Designing a nanobody against transcription factor E

A tryptophan on a strand of Cenarchaeum symbiosum transcription factor E offers a binder a broad aromatic face, close to helices and loops rich in charged residues. What should a nanobody place against such a site?

Target sequence: MIDKYEDPFIRIAVMIGGDEYLKVARSLLKAEDATDEEIASSTGLRINMVRKVLYDLFGKSLISGVRVKDERKGWFVYRWRSRREEVESFIENQKKKIMGRLQQRLDYENSSEFYHCGNDDCQRITFEGALEEMFKCPSCGKVLNLKKNDKAKKAFGKKIDEIKKDLQQTF

Starting nanobody: QLQLVESGGGLVQAGGSMRLSCAASGSIDYYPFGWHRQAPGKQRELVAAIGMLDTDYDDSVKGRFTISRDNTKNTVYLQMNSLKVEDTAVYYCARDEFEDGKPILYWGQGTQVTVSS

Co-folded model of the target and the binder:
């Protein structure tokens, strides 16, 4: 588990891909910029792993690169640097996406009362569906009973409120 | 051991087209590649390079040559159009490597391209 006081750039890198991403992210923060070869030397990681991490982070807009000519190879390489200013925007967007999914789940749980026969192989049915089946499970024939979802509603609502609070503190 | 095998060279008339292939013995994922050429009495020069993000070309071939890659076939290509006598050379494929803390290029054996007038 990462220390909560660790740089946000490093925390997000670990969230994306774990230990290899941690090593590359730390190497990037030690210098103003670095090539893939400099990072490989610094981390001891294979060049192909370093490149995979860098291109993934680049695709997520978490790093940027300046193209420079390598005189020894005769072709270009990139000098990579973290985009620390973009890290907060990335985190905010992820929190908004999670909150949106939780709200969709909460809205669904609020849209009806649900009924279930108690058989784990059978699905919940809405009140309207249960009424149409005369409160008998269409799959197994057992009586459908109200399945309370108050715990789920409370959990979704609590998590949504926590995310809203976090987003307000960021601003 | 990595092996790079160039193919597709030969004799072609000026204005013609030719496609070179560079087959690698293993995965080419995340590796940059370059096509170089060496004319008689001259030094080997970069013609085109391909990385994961973009390509680059020598000015003498821009608009005529296209480098591409197929990672599923572990192959890099050089499509050469509007060929000129000046394009006559041995063409080499190179892969960008980094071993023991040192940058290094792994080279293929080369394939001859001869453009007749």
């Amino acid at each position: 588990m990462i220390d909560k006081y660790e740089d946000p750039f490093i925390r997000i890198a670990v969230m994306i891909g774990g230990d290899e991403y941690l090593k590359v992210a730390r190497s990037l923060l030690k210098a103003e910029d670095a090539t893939d070869e400099e990072i490989a030397s610094s981390t001891g990681l294979r060049i192909n792993m370093v490149r995979k991490v860098l291109y993934d982070l680049f695709g997520k807009s978490l790093i940027s690169g300046v193209r420079v000519k390598d005189e020894r190879k005769g072709w270009f390489v990139y000098r990579w640097r973290s985009r620390r200013e973009e890290v907060e925007s990335f985190i905010e967007n992820q929190k908004k996406k999670i909150m949106g999914r939780l709200q969709q789940r909460l809205d669904y749980e609020n849209s009806s009362e649900f009924y279930h026969c108690g058989n784990d192989d059978c699905q919940r049915i809405t009140f309207e569906g249960a009424l149409e089946e005369m409160f008998k499970c269409p799959s197994c024939g057992k009586v459908l009973n109200l399945k309370k979802n108050d715990k789920a509603k409370k959990a979704f609502g609590k998590k949504i409120d926590e995310i809203k609070k976090d987003l307000q503190q960021t601003f | 051991q990595l092996q790079l095998v160039e193919s597709g060279g030969g004799l072609v008339q000026a204005g013609g087209s030719m496609r070179l292939s560079c087959a690698a013995s293993g995965s080419i994922d995340y590796y940059p590649f370059g096509w170089h050429r060496q004319a008689p009495g001259k030094q080997r020069e970069l013609v085109a390079a391909i990385g994961m993000l973009d390509t680059d070309y020598d000015d003498s071939v821009k608009g005529r040559f296209t480098i591409s890659r197929d990672n599923t076939k572990n192959t890099v290509y050089l499509q050469m159009n509007s060929l000129k006598v000046e394009d006559t050379a041995v063409y080499y494929c190179a892969r960008d490597e980094f071993e023991d803390g040192k940058p290094i290029l792994y080279w293929g054996q080369g394939t001859q391209v001869t453009v007749s007038s």

Every structure here, and every verdict on whether binding rises, falls or holds, comes from computation rather than measurement. Residues are numbered sequentially along each chain, not by an antibody scheme. Each variant is made from the best design so far, called the parent.

1. What happens with asparagine in place of Phe98? This CDR3 phenylalanine rests against the target's helical residues Glu37, Ala40 and Ile47. Result: the variant outperforms the parent in silico and replaces it. Asn98 hydrogen-bonds to target Glu37, while binder Glu99 gains a salt bridge to target Arg46. Removing the ring may let the loop settle more comfortably.

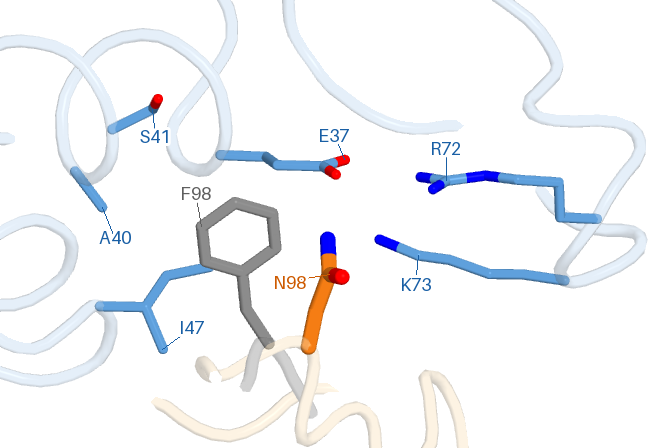
Asparagine (orange) in place of Phe98 (gray), with target residues including Glu37, Ala40 and Ile47 in blue. The close-ups each come from a single predicted structure, whose polar contacts are dashed; only those that persist from model to model count as bonds in the text.

2. What about aspartate in place of both Pro32 and Met52, with threonine in place of Asp56? Pro32 in CDR1 touches target Arg51, while Met52 and Asp56 in CDR2 touch target Tyr55 and Phe76, respectively. Result: the combination is computed to be slightly favorable, and all three mutations carry forward. Asp32 forms a salt bridge with target Arg51, although near the like-charged target Asp36. Asp52 still meets Tyr55, and Thr56 lies against target Trp75 and Phe76, hydrogen-bonding to the latter's backbone. No single mutation can take the credit.

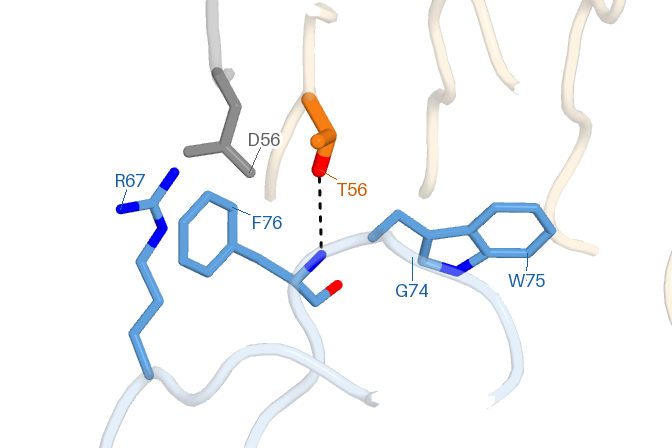
Threonine in place of Asp56, beside target Arg67, Gly74, Trp75 and Phe76.

3. How does the binder fare with asparagine in place of Thr56, aspartate in place of Glu97 and serine in place of Pro103? Thr56 holds the target strand at Phe76; in CDR3, Glu97 pairs with target Arg46 and Pro103 touches target Glu37 and Arg72. Result: predicted binding is about level, so the parent stays. The backbone bond and salt bridge both survive, which may explain the tolerance, although Ser103 only grazes Glu37.

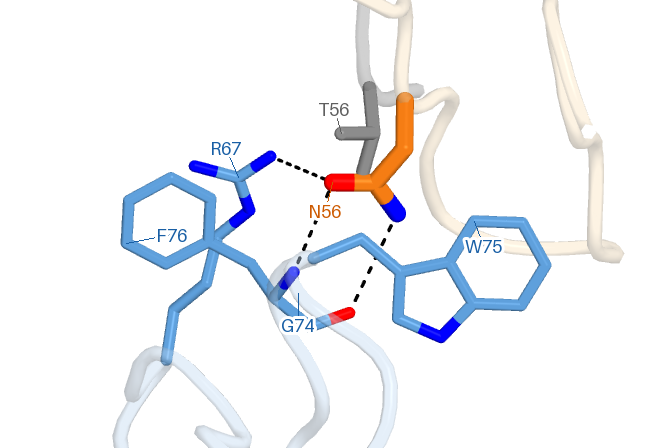
Asparagine in place of Thr56, beside target Arg67, Trp75 and Phe76.

4. What follows from tryptophan in place of Tyr30? This CDR1 tyrosine lies along target Asn48, Arg51, Lys52 and Tyr55, and its backbone hydrogen-bonds to Arg51. Result: the variant underperforms severely in silico and is dropped. No reliable bound arrangement emerges, so contacts cannot supply the reason. Perhaps the larger ring does not fit against this helix.

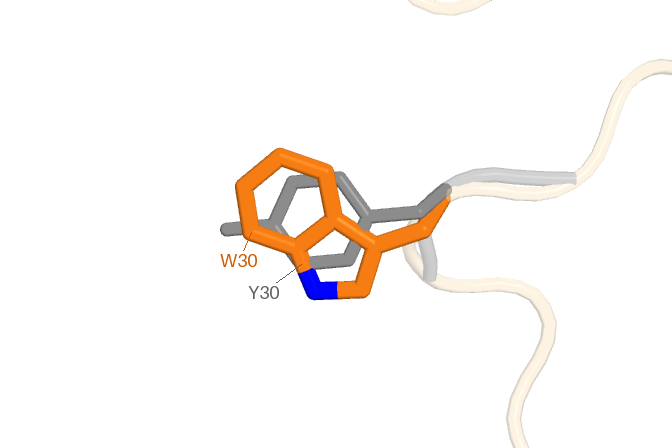
Tryptophan in place of Tyr30, with the parent laid onto the variant's pose.

5. And serine in place of Thr56? The threonine touches target Trp75 and Phe76 and bonds to the Phe76 backbone. Result: the mutation is computed to be slightly unfavorable, and threonine remains. Serine still touches Phe76 but loses the hydrogen bond and the Trp75 contact. Threonine's methyl group plausibly adds packing while orienting the hydroxyl.

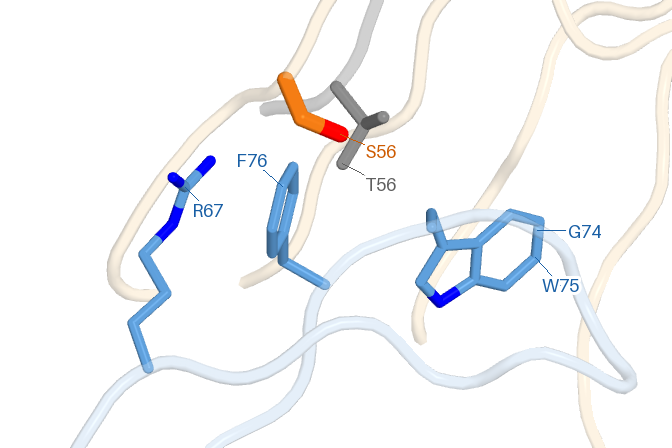
Serine in place of Thr56, near target Gly74, Trp75 and Phe76.

6. What does glutamate do in place of Asp54? This CDR2 aspartate forms a salt bridge with Arg67 on a target strand. Result: the variant roughly matches the parent in silico and is not adopted. Glu54 keeps the bridge and reaches target Phe76 and Tyr78, while binder Asn98 loses its hydrogen bonds to the target backbone. Either acid seems able to serve Arg67.

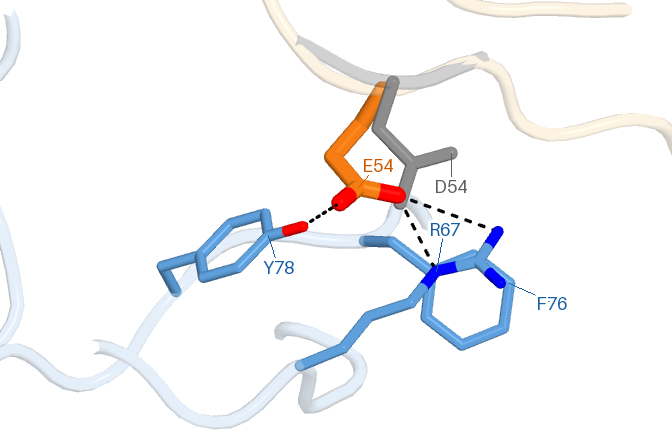
Glutamate in place of Asp54, with target Arg67, Phe76 and Tyr78.

7. How about glutamine in place of Asn98? In the current parent, the asparagine touches target Ala40, Arg46 and Ile47 and bonds to the backbone of target Leu45 and Ile47. Result: the mutation is computed to be about neutral, leaving the parent in place. Gln98 makes the same backbone bonds, suggesting room for a longer, flexible amide.

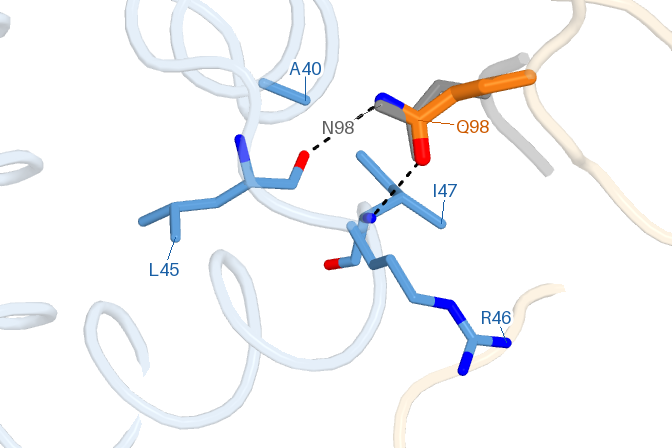
Glutamine in place of Asn98, with target Ala40, Leu45, Arg46 and Ile47.

8. What comes of glutamine in place of both Tyr30 and Glu97, with tyrosine in place of Asn98? Tyr30 covers the helix around target Arg51, Glu97 pairs with target Arg46, and Asn98 bonds to the adjoining backbone. Result: the set is computed to be highly unfavorable and is discarded. The model finds no trustworthy placement for the binder. Losing Tyr30 is a suspect, given variant 4, but either other mutation could contribute.

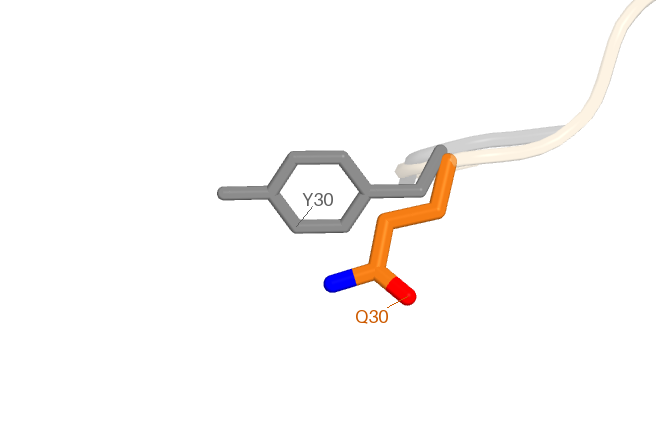
Glutamine in place of Tyr30, with the parent superimposed on the variant's pose.

9. What of proline in place of Asp32, aspartate in place of Glu97 and aspartate in place of Leu105? Asp32 and Glu97 pair with target Arg51 and Arg46, respectively, while Leu105 in CDR3 just brushes target Trp75. Result: this variant underperforms by a wide margin in silico, and the parent stands. Both salt bridges vanish, Asp105 finds no lasting partner, and binder Tyr31 loses hydrogen bonds to target Arg46 and Asn48. Lost charge pairing and a new acid near Trp75 may both cost something, but their effects are not separated.

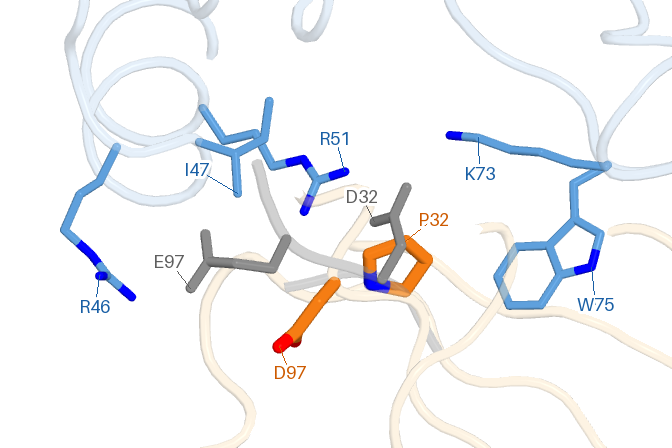
Proline in place of Asp32 and aspartate in place of Glu97, near target Arg46, Arg51 and Trp75.

10. What happens with tyrosine in place of Ala49? This CDR2 alanine sits against target Trp75. Result: predicted binding is about unchanged, and alanine is retained. The binder adopts a different pose, however, with Tyr49 against target Phe156, outside the original site. The tie therefore does not show that a ring fits beside Trp75.

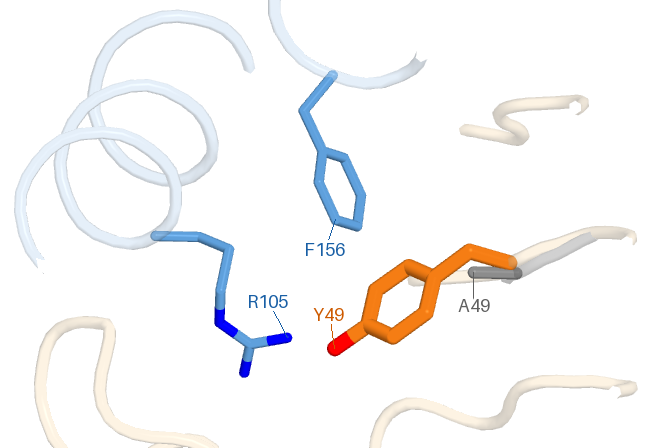
Tyrosine in place of Ala49, near target Arg105 and Phe156, with the parent laid onto the variant's pose.

11. How does leucine fare in place of Gly101? The backbone of this CDR3 glycine hydrogen-bonds to target Ser41. Result: the mutation is computed to be unfavorable and is left behind. Leu101 makes no stable target contact, and binder Thr56 loses its bond to target Phe76. Glycine may permit a loop shape that leucine resists.

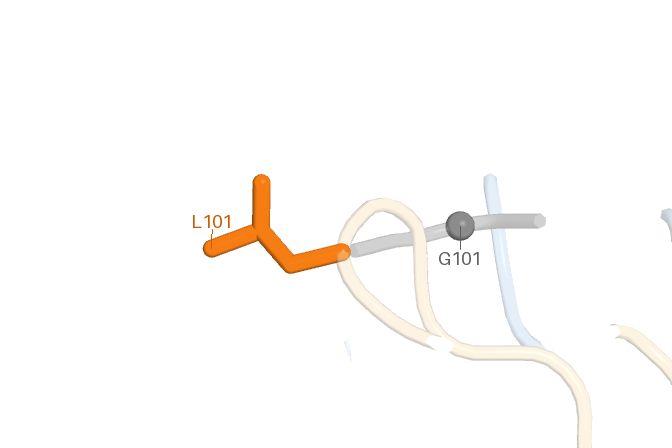
Leucine in place of Gly101, with the parent overlaid on the variant's pose.

12. What about phenylalanine in place of both Asp52 and Asn98, with aspartate in place of Glu97? Asp52 touches target Tyr55, Glu97 pairs with target Arg46, and Asn98 bonds to the backbone on either side of that arginine. Result: in silico, the variant greatly underperforms the parent, which is kept. Phe52 still meets Tyr55, Phe98 rests on target Glu37, Ala40 and Ile47, and Asp97 loses the salt bridge. A penalty for the ring at 98 would agree with variant 1, though the blame may be shared.

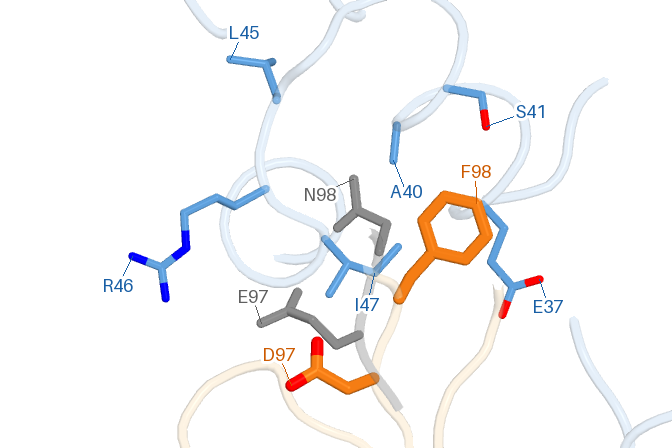
Phenylalanine in place of Asn98 and aspartate in place of Glu97, near target Glu37, Ala40, Arg46 and Ile47.

13. What does glutamine do in place of Asp32? The aspartate touches target Trp75 and pairs with target Arg51, close to target Asp36. Result: the two designs are computed to be about equal, so aspartate stays. Gln32 hydrogen-bonds to target Arg51, Lys73 and Trp75. These bonds, with relief from charge repulsion, may offset the lost salt bridge.

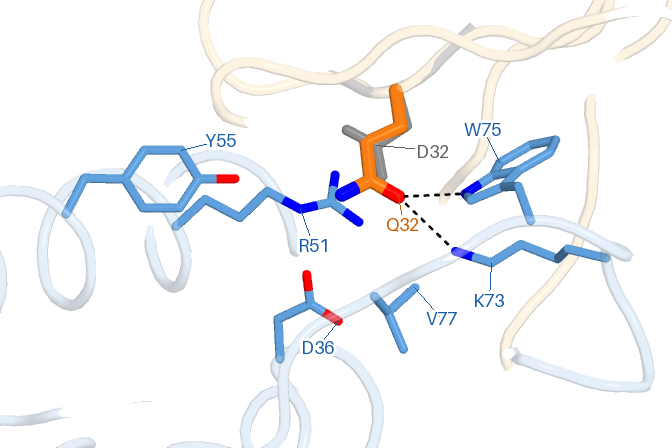
Glutamine in place of Asp32, among target Asp36, Arg51, Lys73 and Trp75.

14. What follows from valine in place of Asn98? The asparagine lies against target Ala40, Arg46 and Ile47, bonding to the target backbone. Result: the variant slightly outperforms the parent in silico and is carried forward. Val98 gives up those hydrogen bonds and nestles against target Glu37, Ala40 and Ser41. Since both amides and valine are accommodated, shape probably matters more here than polarity.

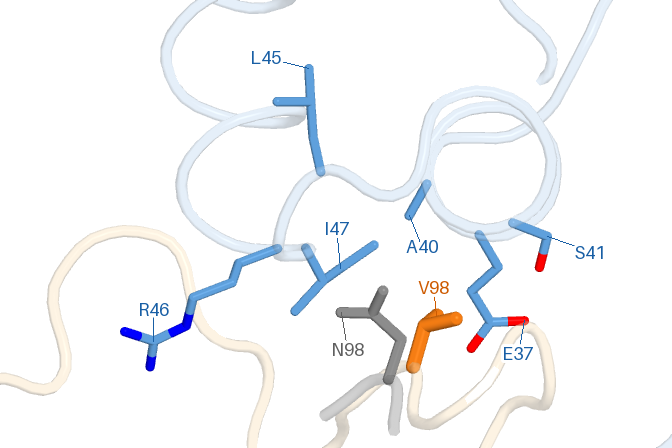
Valine in place of Asn98, with target residues including Glu37, Ala40 and Ser41.

Variant 14 is the best overall, far outperforming the start in silico, with a confidently predicted interface. It differs from the start in having Asp32, Asp52, Thr56 and Val98.

Final nanobody: QLQLVESGGGLVQAGGSMRLSCAASGSIDYYDFGWHRQAPGKQRELVAAIGDLDTTYDDSVKGRFTISRDNTKNTVYLQMNSLKVEDTAVYYCARDEVEDGKPILYWGQGTQVTVSS

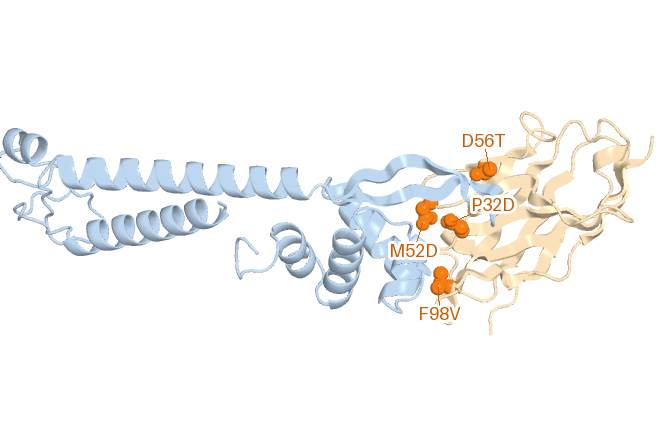
The final complex, with the target pale blue, the binder pale orange and side chains that differ from the start as orange spheres.

What, then, does this target want? In CDR1, the predictions favor tyrosine at 30 along the helix bearing target Arg51, with aspartate or glutamine at 32 to engage that arginine. In CDR2, they favor threonine at 56, or possibly asparagine, to touch target Trp75 and bond to the strand's backbone, and accept either acid at 54 facing target Arg67. In CDR3, they favor glycine at 101 and a modest, nonaromatic side chain at 98, with valine narrowly ahead.

The modelled interface also includes binder Leu53 against target Tyr55, Phe58 and Trp80, and binder Asp96 paired with target Arg51 and Lys73, though neither position is varied. The predictions argue against tryptophan at binder position 30, leucine at 101, an aromatic ring at 98 and, mildly, serine at 56. Tyrosine at 49 also calls for caution, because it changes the predicted pose.